User: The target is RNA polymerase subunit sigma-24 from Planctomycetota, or possibly one domain of it. What is the binding site like?

Expert: It is mostly helical, with a few loop residues, and mixes hydrophobic side chains with charged and polar ones. All structures here, and all verdicts on binding, are computed rather than measured.

User: Here is the target: MQPDGNSAAKFEYSALVRSLGPGLTLLARQWCDAPEDVVQEAFLKLFHQTPFPENPRAWLFKVVRRDALNASRAQSRRKKREQISRGERVNWFCDSIEESLDGELVTRALKSQPGPIREILVLRLWNELSFDEIAELAGISPRTASRRYQSGLQAIRSQLNIKLEEFTRG

And the starting minibinder, 74 residues long: MKLSEETHKELEKEFKELKKEYEKEAEEKGEEPDDGDLILFIMRKLIEKGIIDEKNYEQNMAVIFYAILFFLTQ

Each candidate is compared with the parent sequence, the best design so far. What does L40A do?

Expert: Predicted affinity falls sharply. Leu40, in the binder's second helix, rests against the target's Arg124 and Leu125, and with alanine the binder cannot be placed reliably. A lone methyl group is probably too short to cover that surface.

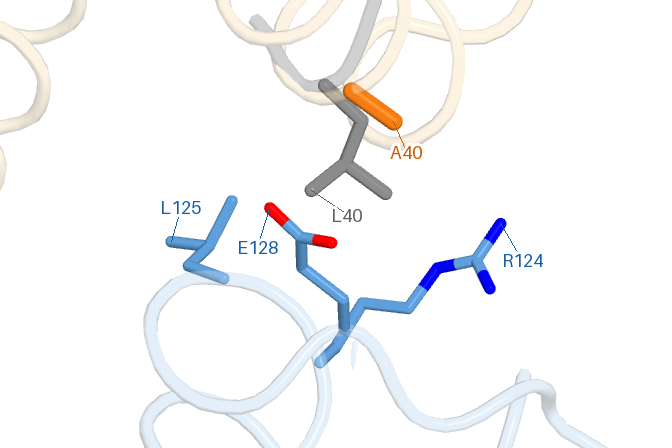
L40A overlaid on the parent's pose, with the old side chain gray, the new one orange, and target residues Arg124, Leu125 and Glu128 blue. Dashes in these pictures mark polar contacts in a single prediction; the description keeps to bonds found in a majority of the models.

User: What about D35N, in the same helix?

Expert: This candidate is less likely to bind, by the model. Asp35 forms a salt bridge with the target's Arg157, while the asparagine version has no dependable pose. The swap seems to give up the charge pair without offering anything in return.

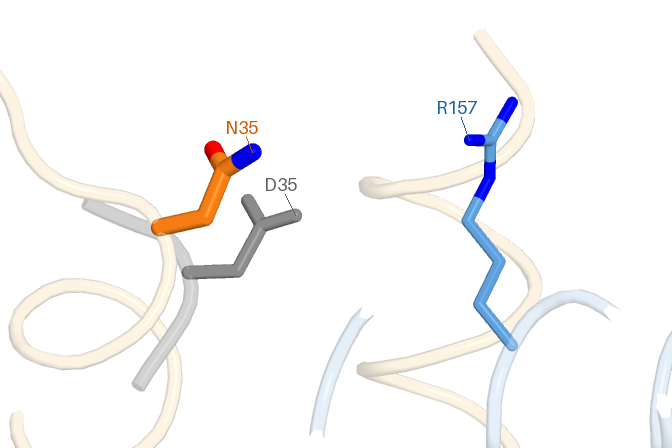
D35N beside the target's Arg157.

User: And G36A, next door?

Expert: Predicted affinity falls. Gly36 just grazes the target's Leu125, Tyr149 and Leu153, and with alanine the binder's placement becomes uncertain. There may be too little room for even a methyl group.

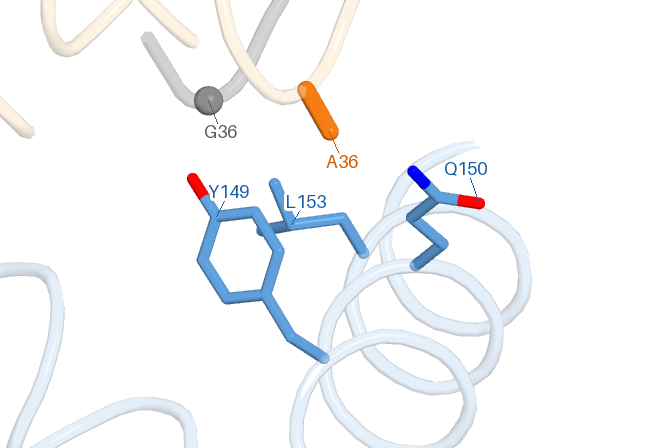
G36A with target residues Tyr149, Gln150 and Leu153.

User: How does H8K fare?

Expert: Predicted affinity rises. His8, in the binder's first helix, hardly reaches the target's Asp102, whereas lysine forms a salt bridge with it. Greater length and a dependable positive charge probably explain the gain. H8K joins the parent sequence.

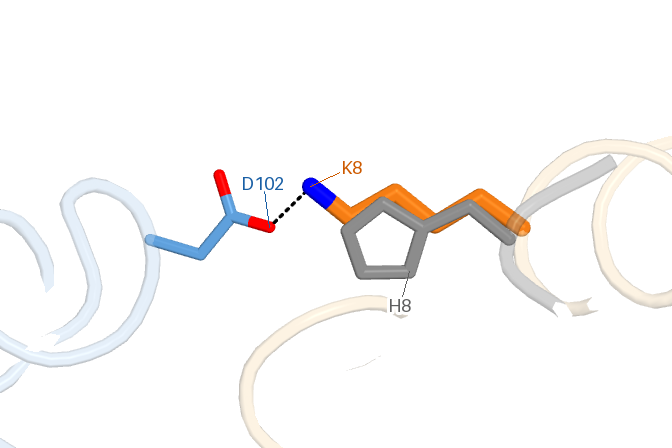
H8K beside the target's Asp102.

User: What happens with E58W?

Expert: By the model, binding becomes less likely. Glu58, in the binder's third helix, touches the target's Cys94 and hydrogen-bonds to Ser96. Tryptophan lies against Phe93, Cys94 and Ile97, but the hydrogen bond goes, and the binder's Leu72 loses contact with the target's Ile156. The added surface apparently fails to repay those losses.

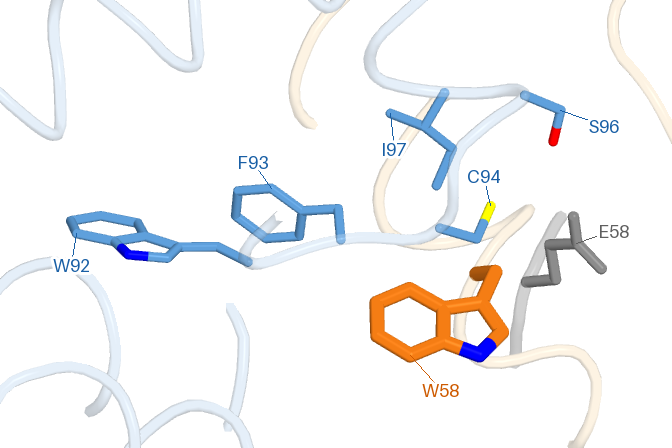
E58W with target residues Phe93, Cys94, Ser96 and Ile97.

User: And I39V?

Expert: Predicted affinity is about the same, so the parent sequence stands. Ile39, in the second helix, leans on the target's Leu125, which the shorter valine only brushes. That contact seems to contribute little.

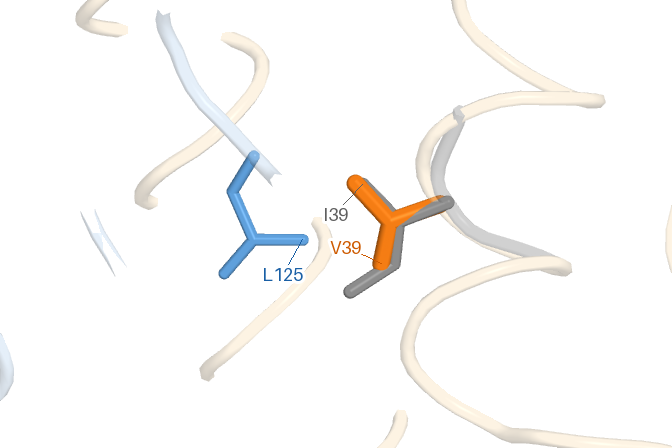
I39V beside the target's Leu125.

User: What if D34L, I39E and L72F come together?

Expert: The candidate is far less likely to bind, by the model, and no reliable pose emerges. In the parent, loop residue Asp34 hydrogen-bonds to the target's Gln150, Ile39 meets its Leu125, and Leu72 in the third helix meets its Ile156 and Arg157. Removing a polar group, putting charge beside a leucine or adding bulk could each hurt, but their effects cannot be separated here.

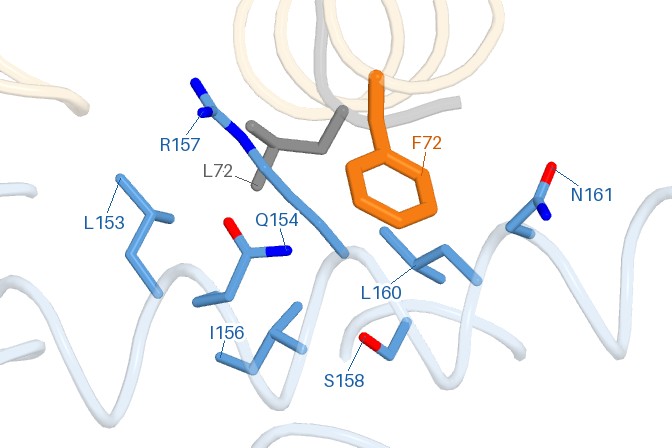
L72F with nearby target residues, including Leu153, Ile156, Arg157 and Leu160.

User: What does L69F do?

Expert: It raises predicted affinity and is carried forward. Leu69, in the third helix, contacts the target's Asp102 and Leu160, and phenylalanine retains only Asp102. Elsewhere, the binder's Phe65 gains the target's Leu110 and Leu72 gains a backbone hydrogen bond to its Asn161, while Glu58 leaves its Cys94. The ring may seat the helix better, though its own contacts don't explain the gain.

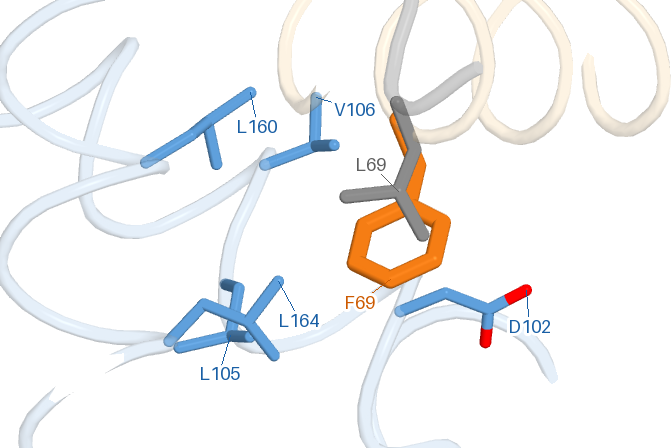
L69F with target residues Asp102, Val106 and Leu160.

User: How about D35L, Y57P and I64R together?

Expert: The model rates this candidate more likely to bind, and all three swaps enter the parent sequence. Leu35 trades the salt bridge to the target's Arg157 for hydrophobic contact with its Leu125 and Leu153, a role that polar asparagine is poorly suited to. In the third helix, Tyr57 rests on the target's Pro22, whereas proline only skims Pro22 and Arg18. Ile64 lies against the target's Leu125 and Trp126; arginine keeps Trp126, hydrogen-bonds to the Leu125 backbone and forms a salt bridge with Glu128.

Nearby, the binder's Asp34 gains a salt bridge to the target's Arg124 and a hydrogen bond to its Tyr149. Leu40 shifts from the target's Arg124 and Leu125 to Glu128, and Ile39 eases off Leu125. No single swap can take the credit.

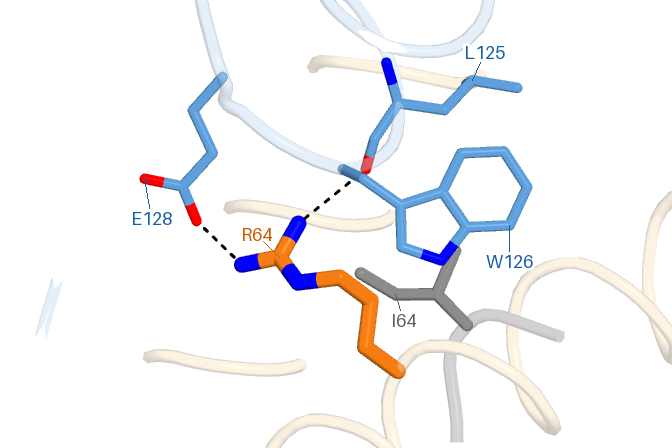
I64R with target residues Leu125, Trp126 and Glu128.

User: What about F71H?

Expert: Predicted affinity holds roughly steady, and the swap is not kept. Either ring at this third-helix position makes only glancing contact with the target's Arg157, so little seems to be at stake.

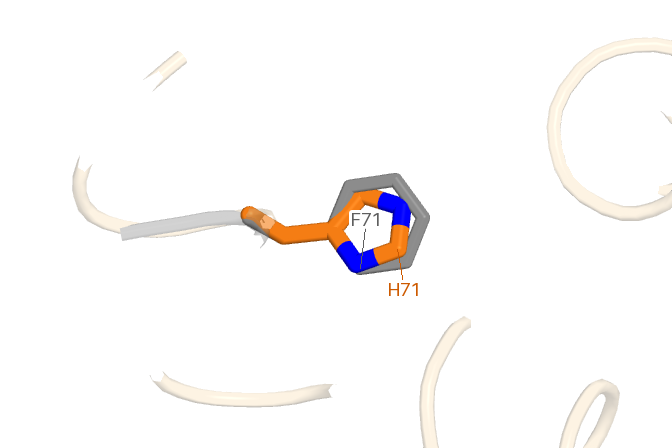
F71H, with no target residue close enough to draw.

User: And K55L?

Expert: Binding is more likely, by the model. Lys55, in a binder loop, has no lasting target contact, while leucine settles against the target's Arg18. The binder's Pro57 also closes onto the target's Pro22, although Met1 loses its backbone hydrogen bond to the target's Ser96 and Phe65 leaves its Ile97. Leucine plausibly suits the hydrocarbon stem of arginine while removing a like charge. The parent sequence takes K55L.

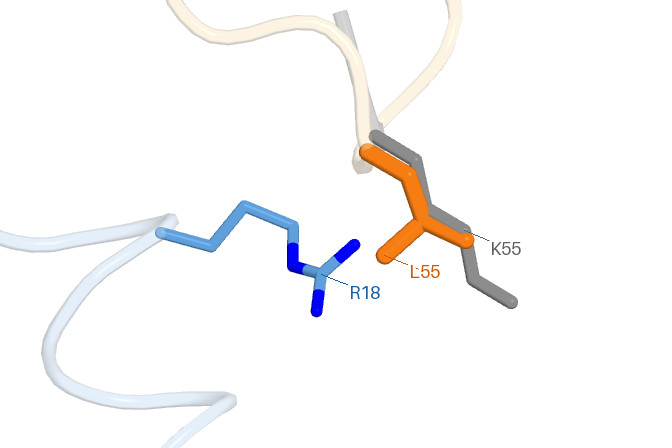
K55L beside the target's Arg18.

User: How does L72Y do?

Expert: Predicted affinity falls steeply. Leu72 now contacts the target's Leu160, and tyrosine reaches Leu153, Ile156 and Arg157 as well. Contacts shift along the helix: the binder's Phe65 exchanges the target's Asp102 and Gly103 for Trp126, Tyr66 picks up Asp102, and Ile68 replaces Phe69 on the target's Val106. The large ring may push the helix out of its preferred seat.

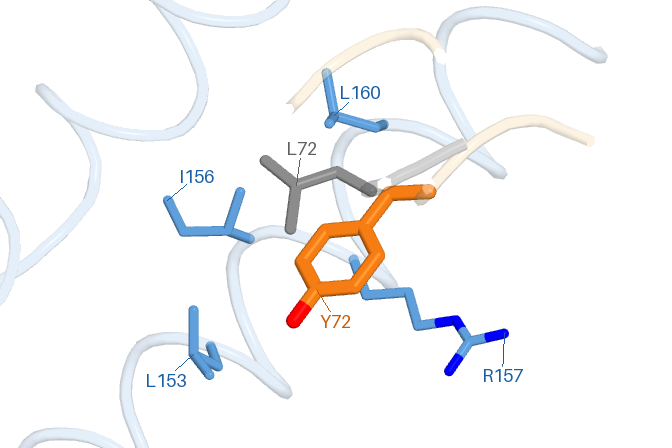
L72Y with target residues Leu153, Ile156, Arg157 and Leu160.

User: What does Y66N change?

Expert: The candidate is about as likely to bind, by the model, so Tyr66 stays. This third-helix tyrosine grazes the target's Asp102, and asparagine grazes Ile97 instead. The binder's Met1 regains its hydrogen bond to the target's Ser96, and Glu58 touches its Cys94 and bonds to its Asp95 backbone, with no evident net benefit.

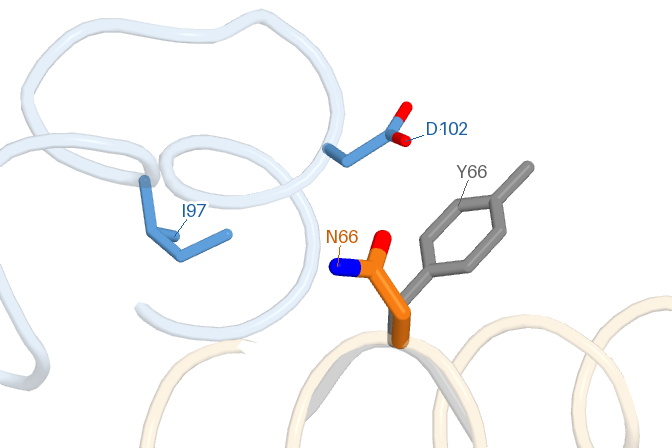
Y66N with target residues Ile97 and Asp102.

User: And E32P?

Expert: There is no real change in predicted affinity, and the parent sequence stands. Neither residue holds a target contact from this loop, which appears to tolerate proline's rigidity.

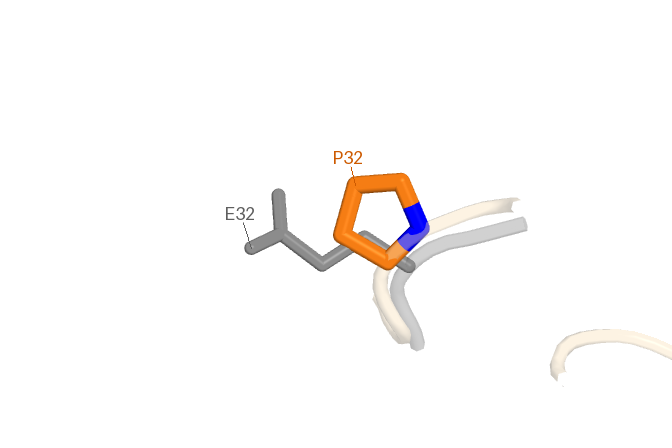
E32P, with no target residue near enough to show.

User: What about L72F on its own?

Expert: Predicted affinity falls. Beyond leucine's contact with the target's Leu160, phenylalanine reaches Leu125, Leu153, Ile156 and Arg157. The binder's Phe65 exchanges the target's Asp102 for Ile97 and Trp126, Met1 regains its Ser96 bond, and Pro57 leaves the target's Pro22. Both rings tried here touch more yet fare worse, which suggests crowding. Tyrosine's larger penalty may reflect its hydroxyl meeting a mostly hydrophobic patch.

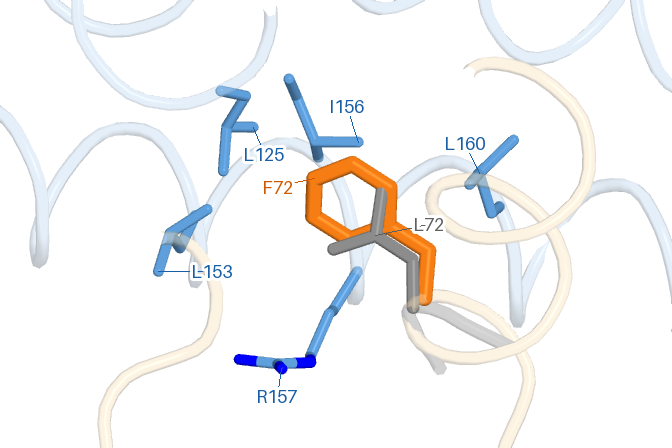
L72F with target residues Leu125, Leu153, Ile156, Arg157 and Leu160.

User: How does I39V fare in the current parent sequence?

Expert: Predicted affinity is again essentially unchanged, and Ile39 stays. Both side chains now only brush the target's Leu125, consistent with a peripheral role.

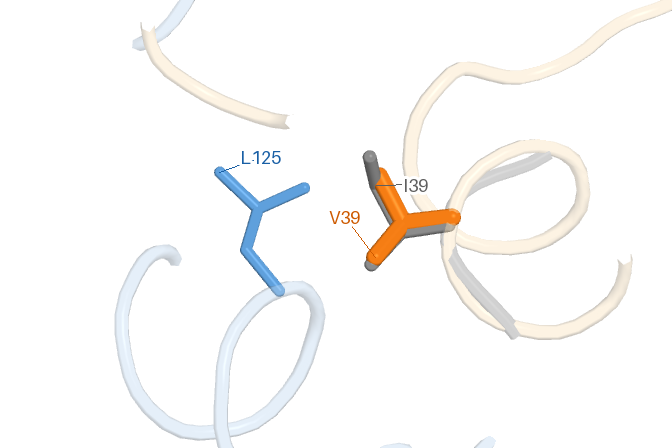
I39V next to the target's Leu125.

User: And R64P, F65R and Y66H together?

Expert: By the model, this candidate is much less likely to bind. Pro64 keeps the target's Trp126 but loses arginine's bonds to Glu128 and the Leu125 backbone. Phe65 contacts the target's Phe93, Asp102, Gly103 and Val106; arginine keeps the latter two and adds Trp126. His66, like tyrosine, scarcely meets Asp102. The binder's Met61 gains contacts with the target's Leu26 and Trp126, and Ile68 with its Val106. Proline may strain the helix and charge may suit position 65 poorly, but neither swap is isolated.

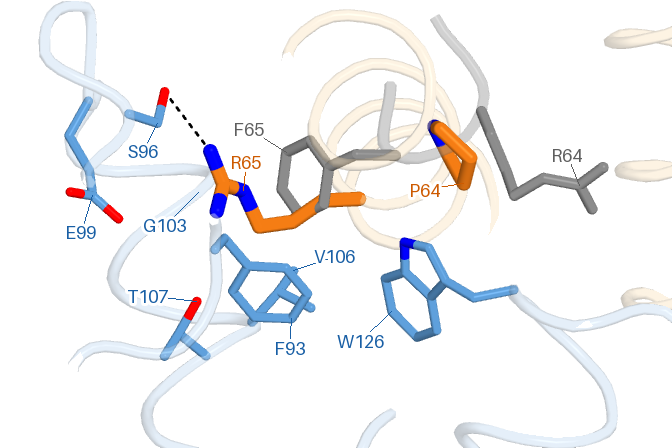
F65R and R64P with target residues including Phe93, Gly103, Val106 and Trp126.

User: Which design is best overall?

Expert: The one carrying H8K, D35L, K55L, Y57P, I64R and L69F, whose predicted affinity is far above the start's and whose interface is confidently modelled.

Its sequence is: MKLSEETKKELEKEFKELKKEYEKEAEEKGEEPDLGDLILFIMRKLIEKGIIDELNPEQNMAVRFYAIFFFLTQ

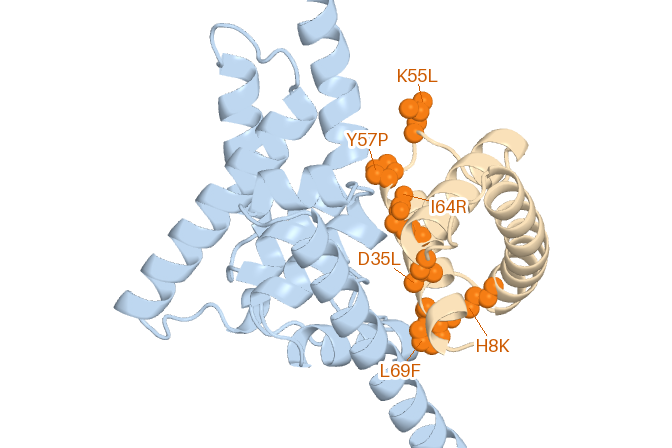
The final complex, with the target pale blue, the binder pale orange and side chains that differ from the start as orange spheres.

User: What does this target want from a binder?

Expert: The predictions favor a hydrophobic face on the binder's third helix. Met61 and Ile68 cover the target's Trp126, aromatic Phe65 and Phe69 meet its Asp102 and Val106, and Leu72 and Thr73 meet its Leu160. A leucine at binder position 55 extends the interface to the target's Arg18.

They also favor complementary charges around that face: Lys8 for the target's Asp102, and Asp34 and Asp37 for its Arg124. Arg64, paired with the target's Glu128, and Leu35, against its Leu125 and Leu153, are supported only as a set with Pro57.

The predictions argue against alanine at binder positions 36 and 40, asparagine at 35, tryptophan at 58, aromatic rings at 72, and both the D34L, I39E, L72F and the R64P, F65R, Y66H combinations. Positions 32, 39, 66 and 71 tolerate the single swaps tried. Overall, they favor side chains that fit the available space over those that simply touch more of the target.